Tuning a nanobody against a four-helix bundle

The surface this nanobody covered was a helical patch on a four-helix bundle protein from Bacteroidota. It was rich in glutamate, with a valine toward one end and a few basic residues farther along. Every structure and binding change here came from computer prediction, with nothing measured in a lab.

Target: MSGKIERFEDLTCWQSARDLVKLVFIHSRQGELSHDWDMRSQLKRAALSSQNNIAEGFCRYYKNEFIRFLDIAQSSVGEIQSMCYNLEDLDYLPVEAIEEIRSKATETRSRTLGLIRYLSTGRKTSENNPNA

Starting nanobody: EVQLVESGGGVVQPGGSLRLSCVASRISVSINTMAWYRQTPGNQRDWLATIRSDGILKYADSVKGRFTVSRDNAKNTVYLQMNSLRPEDTALYYCRDITQDYWGQGTLVTVSS

Positions are counted straight along each chain, without an antibody numbering scheme. The nanobody engaged the patch through CDR2, CDR3 and two framework residues: Tyr37 hydrogen-bonded to target Glu96, and Trp47 rested on target Val95. Each variant was built on and compared with the template, the best design up to that point.

The first variant changed CDR3 Arg96 to Lys and Thr99 to Leu. Arg96 had formed salt bridges with target Glu96 and Glu100, while Thr99 touched Glu107 and made a backbone hydrogen bond with Lys104. The pair likely disfavored complex formation, and strongly. No reliable pose emerged, so keeping the positive charge was not enough in this combination.

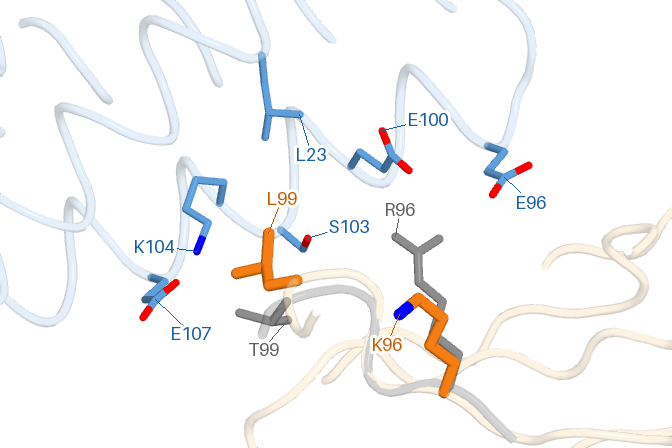
Arg96 to Lys and Thr99 to Leu, overlaid on the earlier pose near Glu96, Glu100 and Lys104, with old side chains gray, new ones orange and target residues blue. The close-ups each come from a single predicted structure, whose polar contacts are dashed; the discussion ignores those that don't recur across predictions.

The same two residues, with the same contacts, were next swapped as Arg96 to His and Thr99 to Lys. With these adopted, the binder was predicted to hold far more loosely and had no convincing placement. Histidine is short and mostly neutral, so it may have been unable to bridge the glutamates.

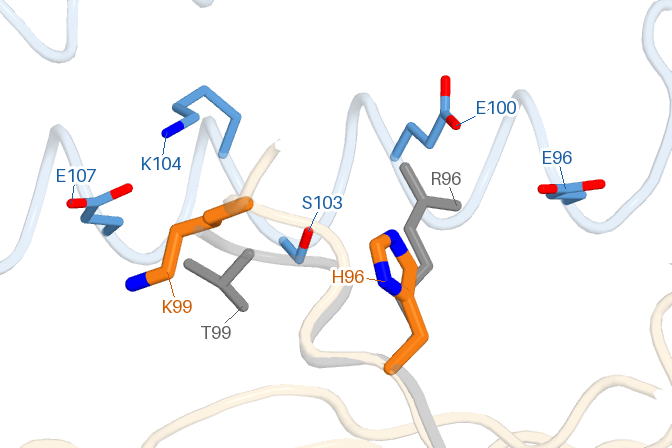
Arg96 to His and Thr99 to Lys, overlaid on the earlier pose near Glu96, Glu100 and Lys104.

Ser53 to Glu altered a CDR2 residue with no lasting target contact. One would expect this variant to bind more tightly, and it became the template. Glu53 formed a salt bridge with target Arg102. Binder Thr33 also gained a hydrogen bond to Arg102, Arg52 a salt bridge with target Glu99, and Thr99 a contact with Ser103. The acid plausibly eased the repulsion between binder Arg52 and target Arg102.

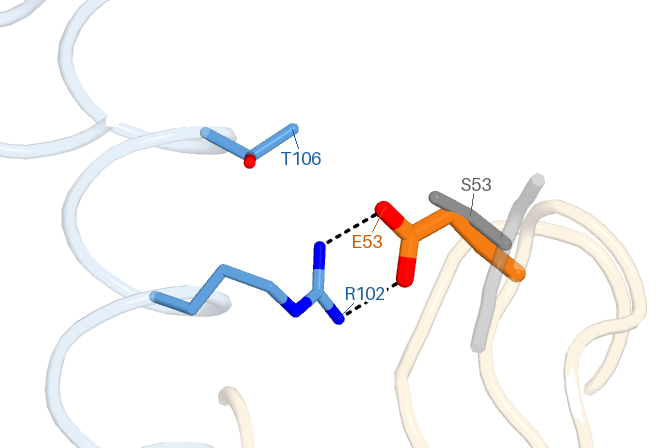
Ser53 to Glu beside target Arg102 and Thr106.

Lys58 to Arg in CDR2 came with Gln100 to Leu in CDR3. Lys58 had paired with target Glu88 and leaned on Val95, and Gln100 had hydrogen-bonded to Glu107. With both applied, predicted binding fell steeply, leaving no trustworthy pose. Leucine could not make that hydrogen bond, though neither swap was tested alone.

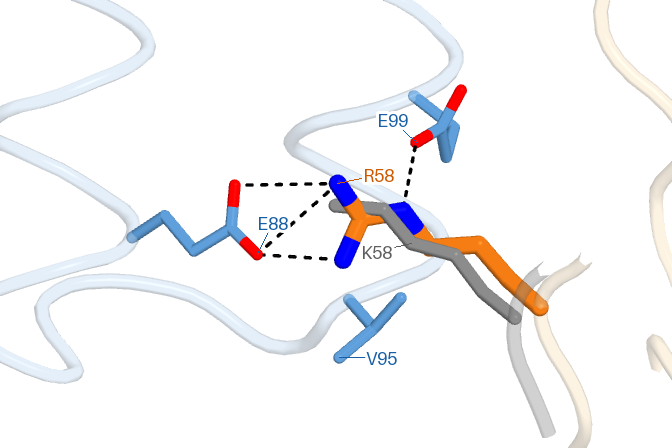
Lys58 to Arg with target Glu88, Val95 and Glu99.

Glu53 to Pro replaced the partner of target Arg102, and Ile56 to Val trimmed a CDR2 residue with no steady contact. Modelled binding afterward was about the same, and the template stayed. Neither new residue engaged the target, and Thr33 lost its bond to Arg102. The contacts did not explain why this cost so little, which cautioned against treating the Glu53 salt bridge as essential.

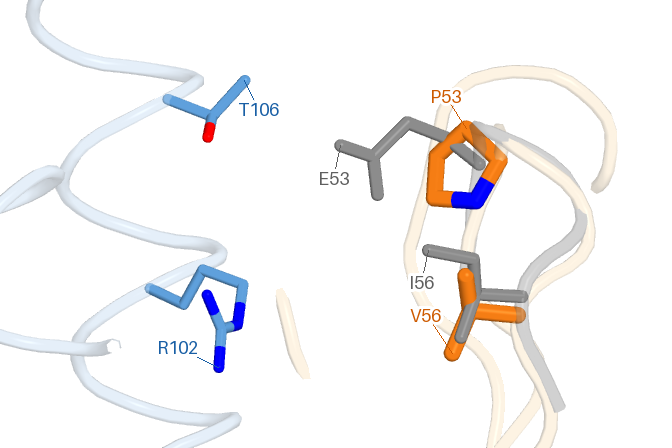
Glu53 to Pro and Ile56 to Val, with target Arg102 and Thr106.

CDR3 was then changed by Ile98 to Met and Thr99 to Pro. Ile98 had lain against target Glu100, and Thr99 against Ser103 and Glu107. What followed was a predicted enhancement, and both swaps entered the template. Met98 reached target Glu99 as well as Glu100, while Pro99 kept threonine's contacts, including the backbone bond with Lys104. Gln100 moved its hydrogen bond from Glu107 to Arg111, and Lys58 took over from Arg52 in packing against Glu99. Methionine's reach, proline's rigidity or both may have helped.

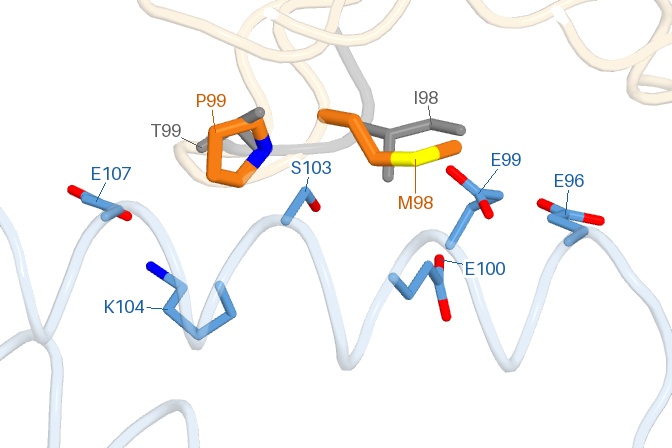
Ile98 to Met and Thr99 to Pro among target Glu99, Glu100, Ser103, Lys104 and Glu107.

Arg52 to Ala and Glu53 to Asp shortened the CDR2 residues paired with target Glu99 and Arg102, respectively. Together they likely disfavored complex formation. The nanobody took a different pose, with Ala52 grazing Tyr118 and Asp53 bonding to Thr12 and Arg111. The original pairings had probably helped hold it in position.

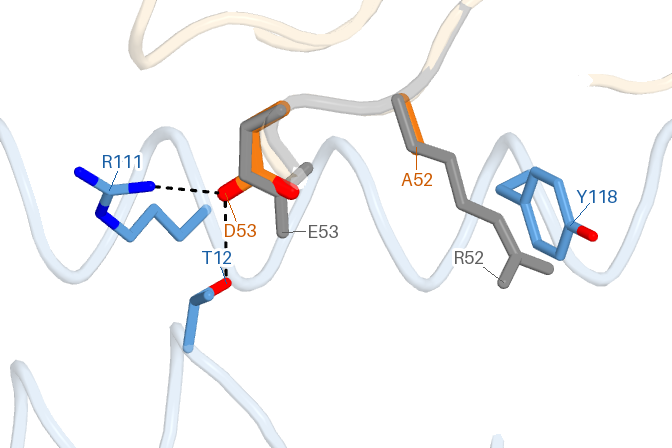
Arg52 to Ala and Glu53 to Asp near target Thr12, Arg111 and Tyr118, with the old binder overlaid on the new pose.

Lys58 to Leu replaced the partner of target Glu88, and Pro99 to Lys replaced the ring against Ser103 and Glu107. Once these were in, the binder was expected to bind much more loosely, with no dependable pose. Leucine could not form the salt bridge, and lysine may have been too long for its spot, or repelled by target Lys104.

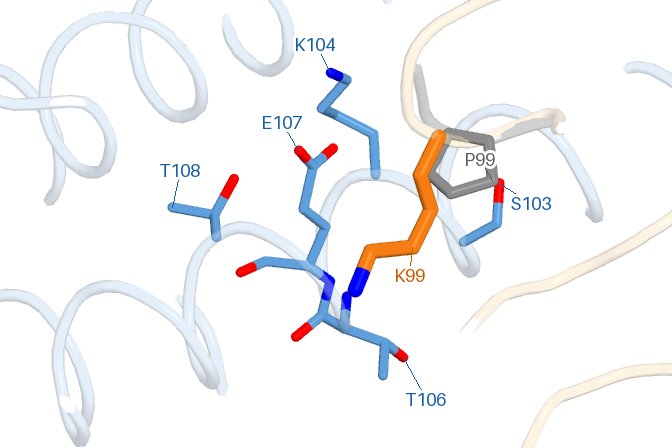
Pro99 to Lys, overlaid on the earlier pose near target Ser103, Lys104 and Glu107.

Gln100 to Asp changed only the residue that touched target Glu107 and hydrogen-bonded to Arg111. One would expect weaker binding than the template's. Asp100 gained a salt bridge with Arg111 but brought negative charge close to Glu107, a repulsion that apparently outweighed the gain.

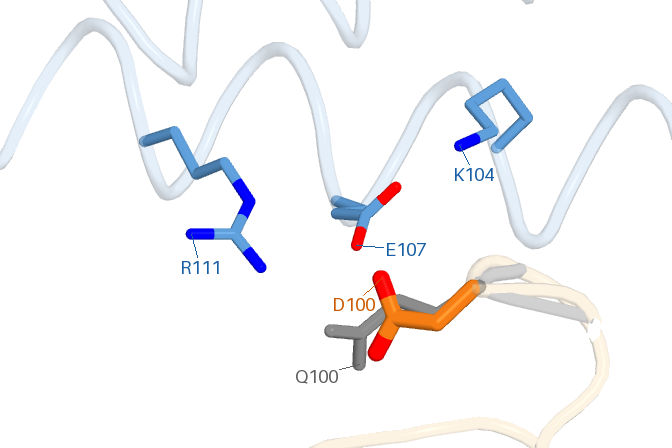
Gln100 to Asp with target Lys104, Glu107 and Arg111.

Glu53 to Leu and Gln100 to Leu put hydrocarbon in place of the partners of target Arg102 and Arg111. Computed binding went down. Leu53 only brushed Thr106, and Leu100 lay against Glu107 without a hydrogen bond. Greasy side chains seemed a poor match for these charged surroundings.

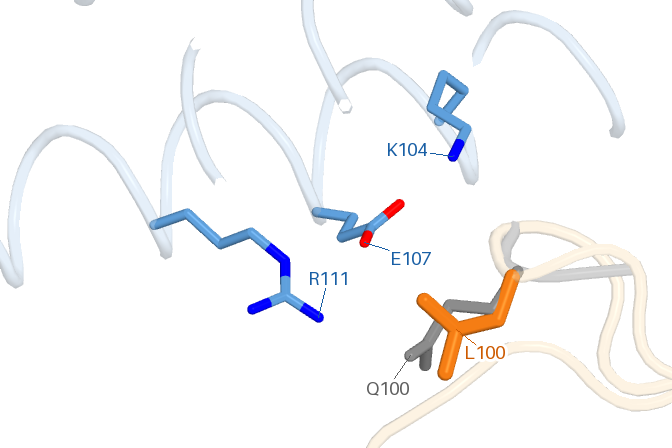
Gln100 to Leu with target Lys104, Glu107 and Arg111.

Arg52 to Tyr removed the charge paired with target Glu99, while Met98 to Ala cut back the side chain covering Glu99 and Glu100. Predicted binding afterward was far weaker, and the complex had no clear arrangement. Losing two contacts with Glu99 at once may have been too much.

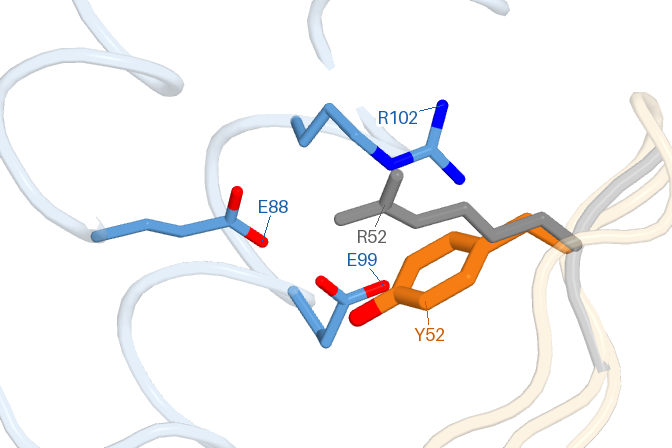
Arg52 to Tyr, overlaid on the earlier pose near target Glu88, Glu99 and Arg102.

Arg52 to Asp and Lys58 to Asp reversed the charges facing target Glu99 and Glu88. What followed was severe predicted impairment, with no credible pose. In the template's orientation, two attractions would presumably have become repulsions.

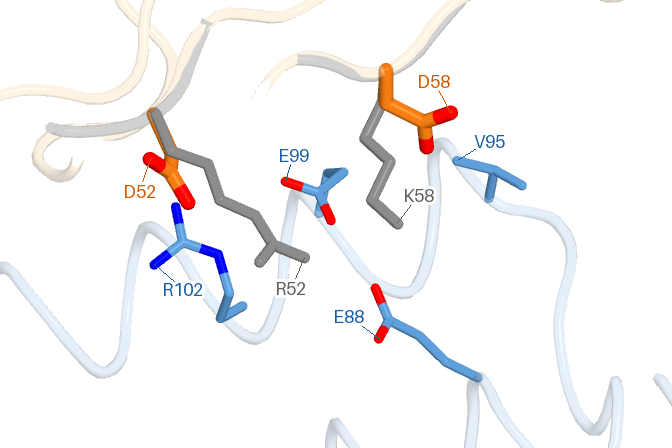
Arg52 to Asp and Lys58 to Asp, overlaid on the earlier pose near target Glu88, Glu99 and Arg102.

Lys58 to Arg returned, now with Gln100 to Arg. Lys58 had contacted target Glu88, Val95 and Glu99, and Gln100 had contacted Glu107 and Arg111. This pair likely favored complex formation and became the template. Arg58 kept lysine's contacts, Arg100 formed a salt bridge with Glu107 despite nearby Arg111, and binder Thr50 gained a hydrogen bond to Glu99. The credit could not be divided, but the result fitted the aspartate variant in suggesting that Glu107 was the better partner for position 100. It also showed that Arg58 could be accommodated, despite its earlier setback.

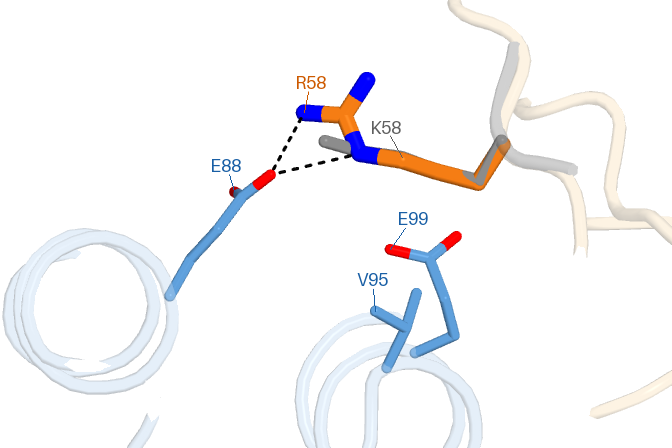
Lys58 to Arg alongside target Glu88, Val95 and Glu99.

Arg52 to Glu reversed the charge paired with target Glu99, and Met98 to Asn replaced a side chain by then spanning Glu99, Glu100 and Ser103. With both adopted, the binder was predicted to bind far more loosely and found no settled position. Repulsion from Glu99 and lost packing were both plausible causes.

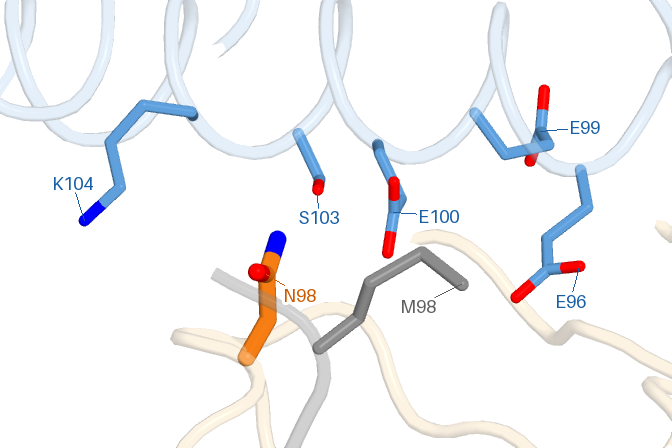
Met98 to Asn, overlaid on the earlier pose near target Glu99, Glu100 and Ser103.

Thr33 to Ile changed the CDR1 residue that hydrogen-bonded to target Arg102 and touched Ser103. Arg96 to Tyr changed the one bridging to target Glu100. One would expect much weaker binding, and no firm pose was found. Each swap removed a polar interaction and added bulk, so either could have been responsible.

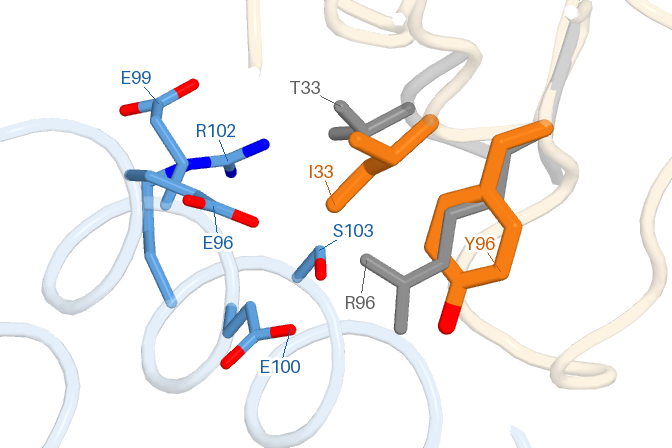
Thr33 to Ile and Arg96 to Tyr, overlaid on the earlier pose near target Glu100, Arg102 and Ser103.

The best design overall therefore carried Ser53 to Glu, Lys58 to Arg, Ile98 to Met, Thr99 to Pro and Gln100 to Arg. It had a confidently modelled interface and was predicted to bind far better than the start.

Final nanobody: EVQLVESGGGVVQPGGSLRLSCVASRISVSINTMAWYRQTPGNQRDWLATIREDGILRYADSVKGRFTVSRDNAKNTVYLQMNSLRPEDTALYYCRDMPRDYWGQGTLVTVSS

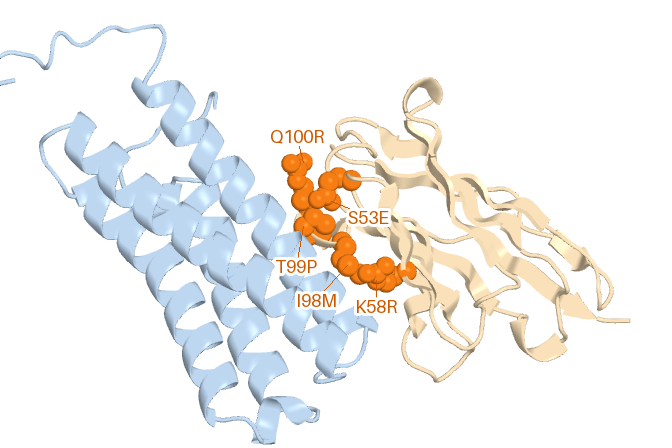
The final complex, with the target pale blue, the binder pale orange and side chains that differ from the start as orange spheres.

The predictions favored long, positive side chains facing the target's glutamates: binder Arg52 at Glu99, Arg58 at Glu88, Arg96 at Glu100 and Arg100 at Glu107. Around target Arg102 they favored Thr33 and an acid at binder position 53, although proline there did about as well in one pairing. Met98 and Pro99 supplied close packing against the helix, supported by the unchanged Tyr37, Trp47 and Thr50.

The predictions argued against replacing binder Arg52 or Arg96, removing the positive charge at 58, shrinking Met98, or placing leucine or lysine at 99, though all of that evidence came from paired swaps. They also disfavored aspartate at 100 and variants with leucine there. On this crowded, charged surface, a new salt bridge had to be weighed against the like charges beside it.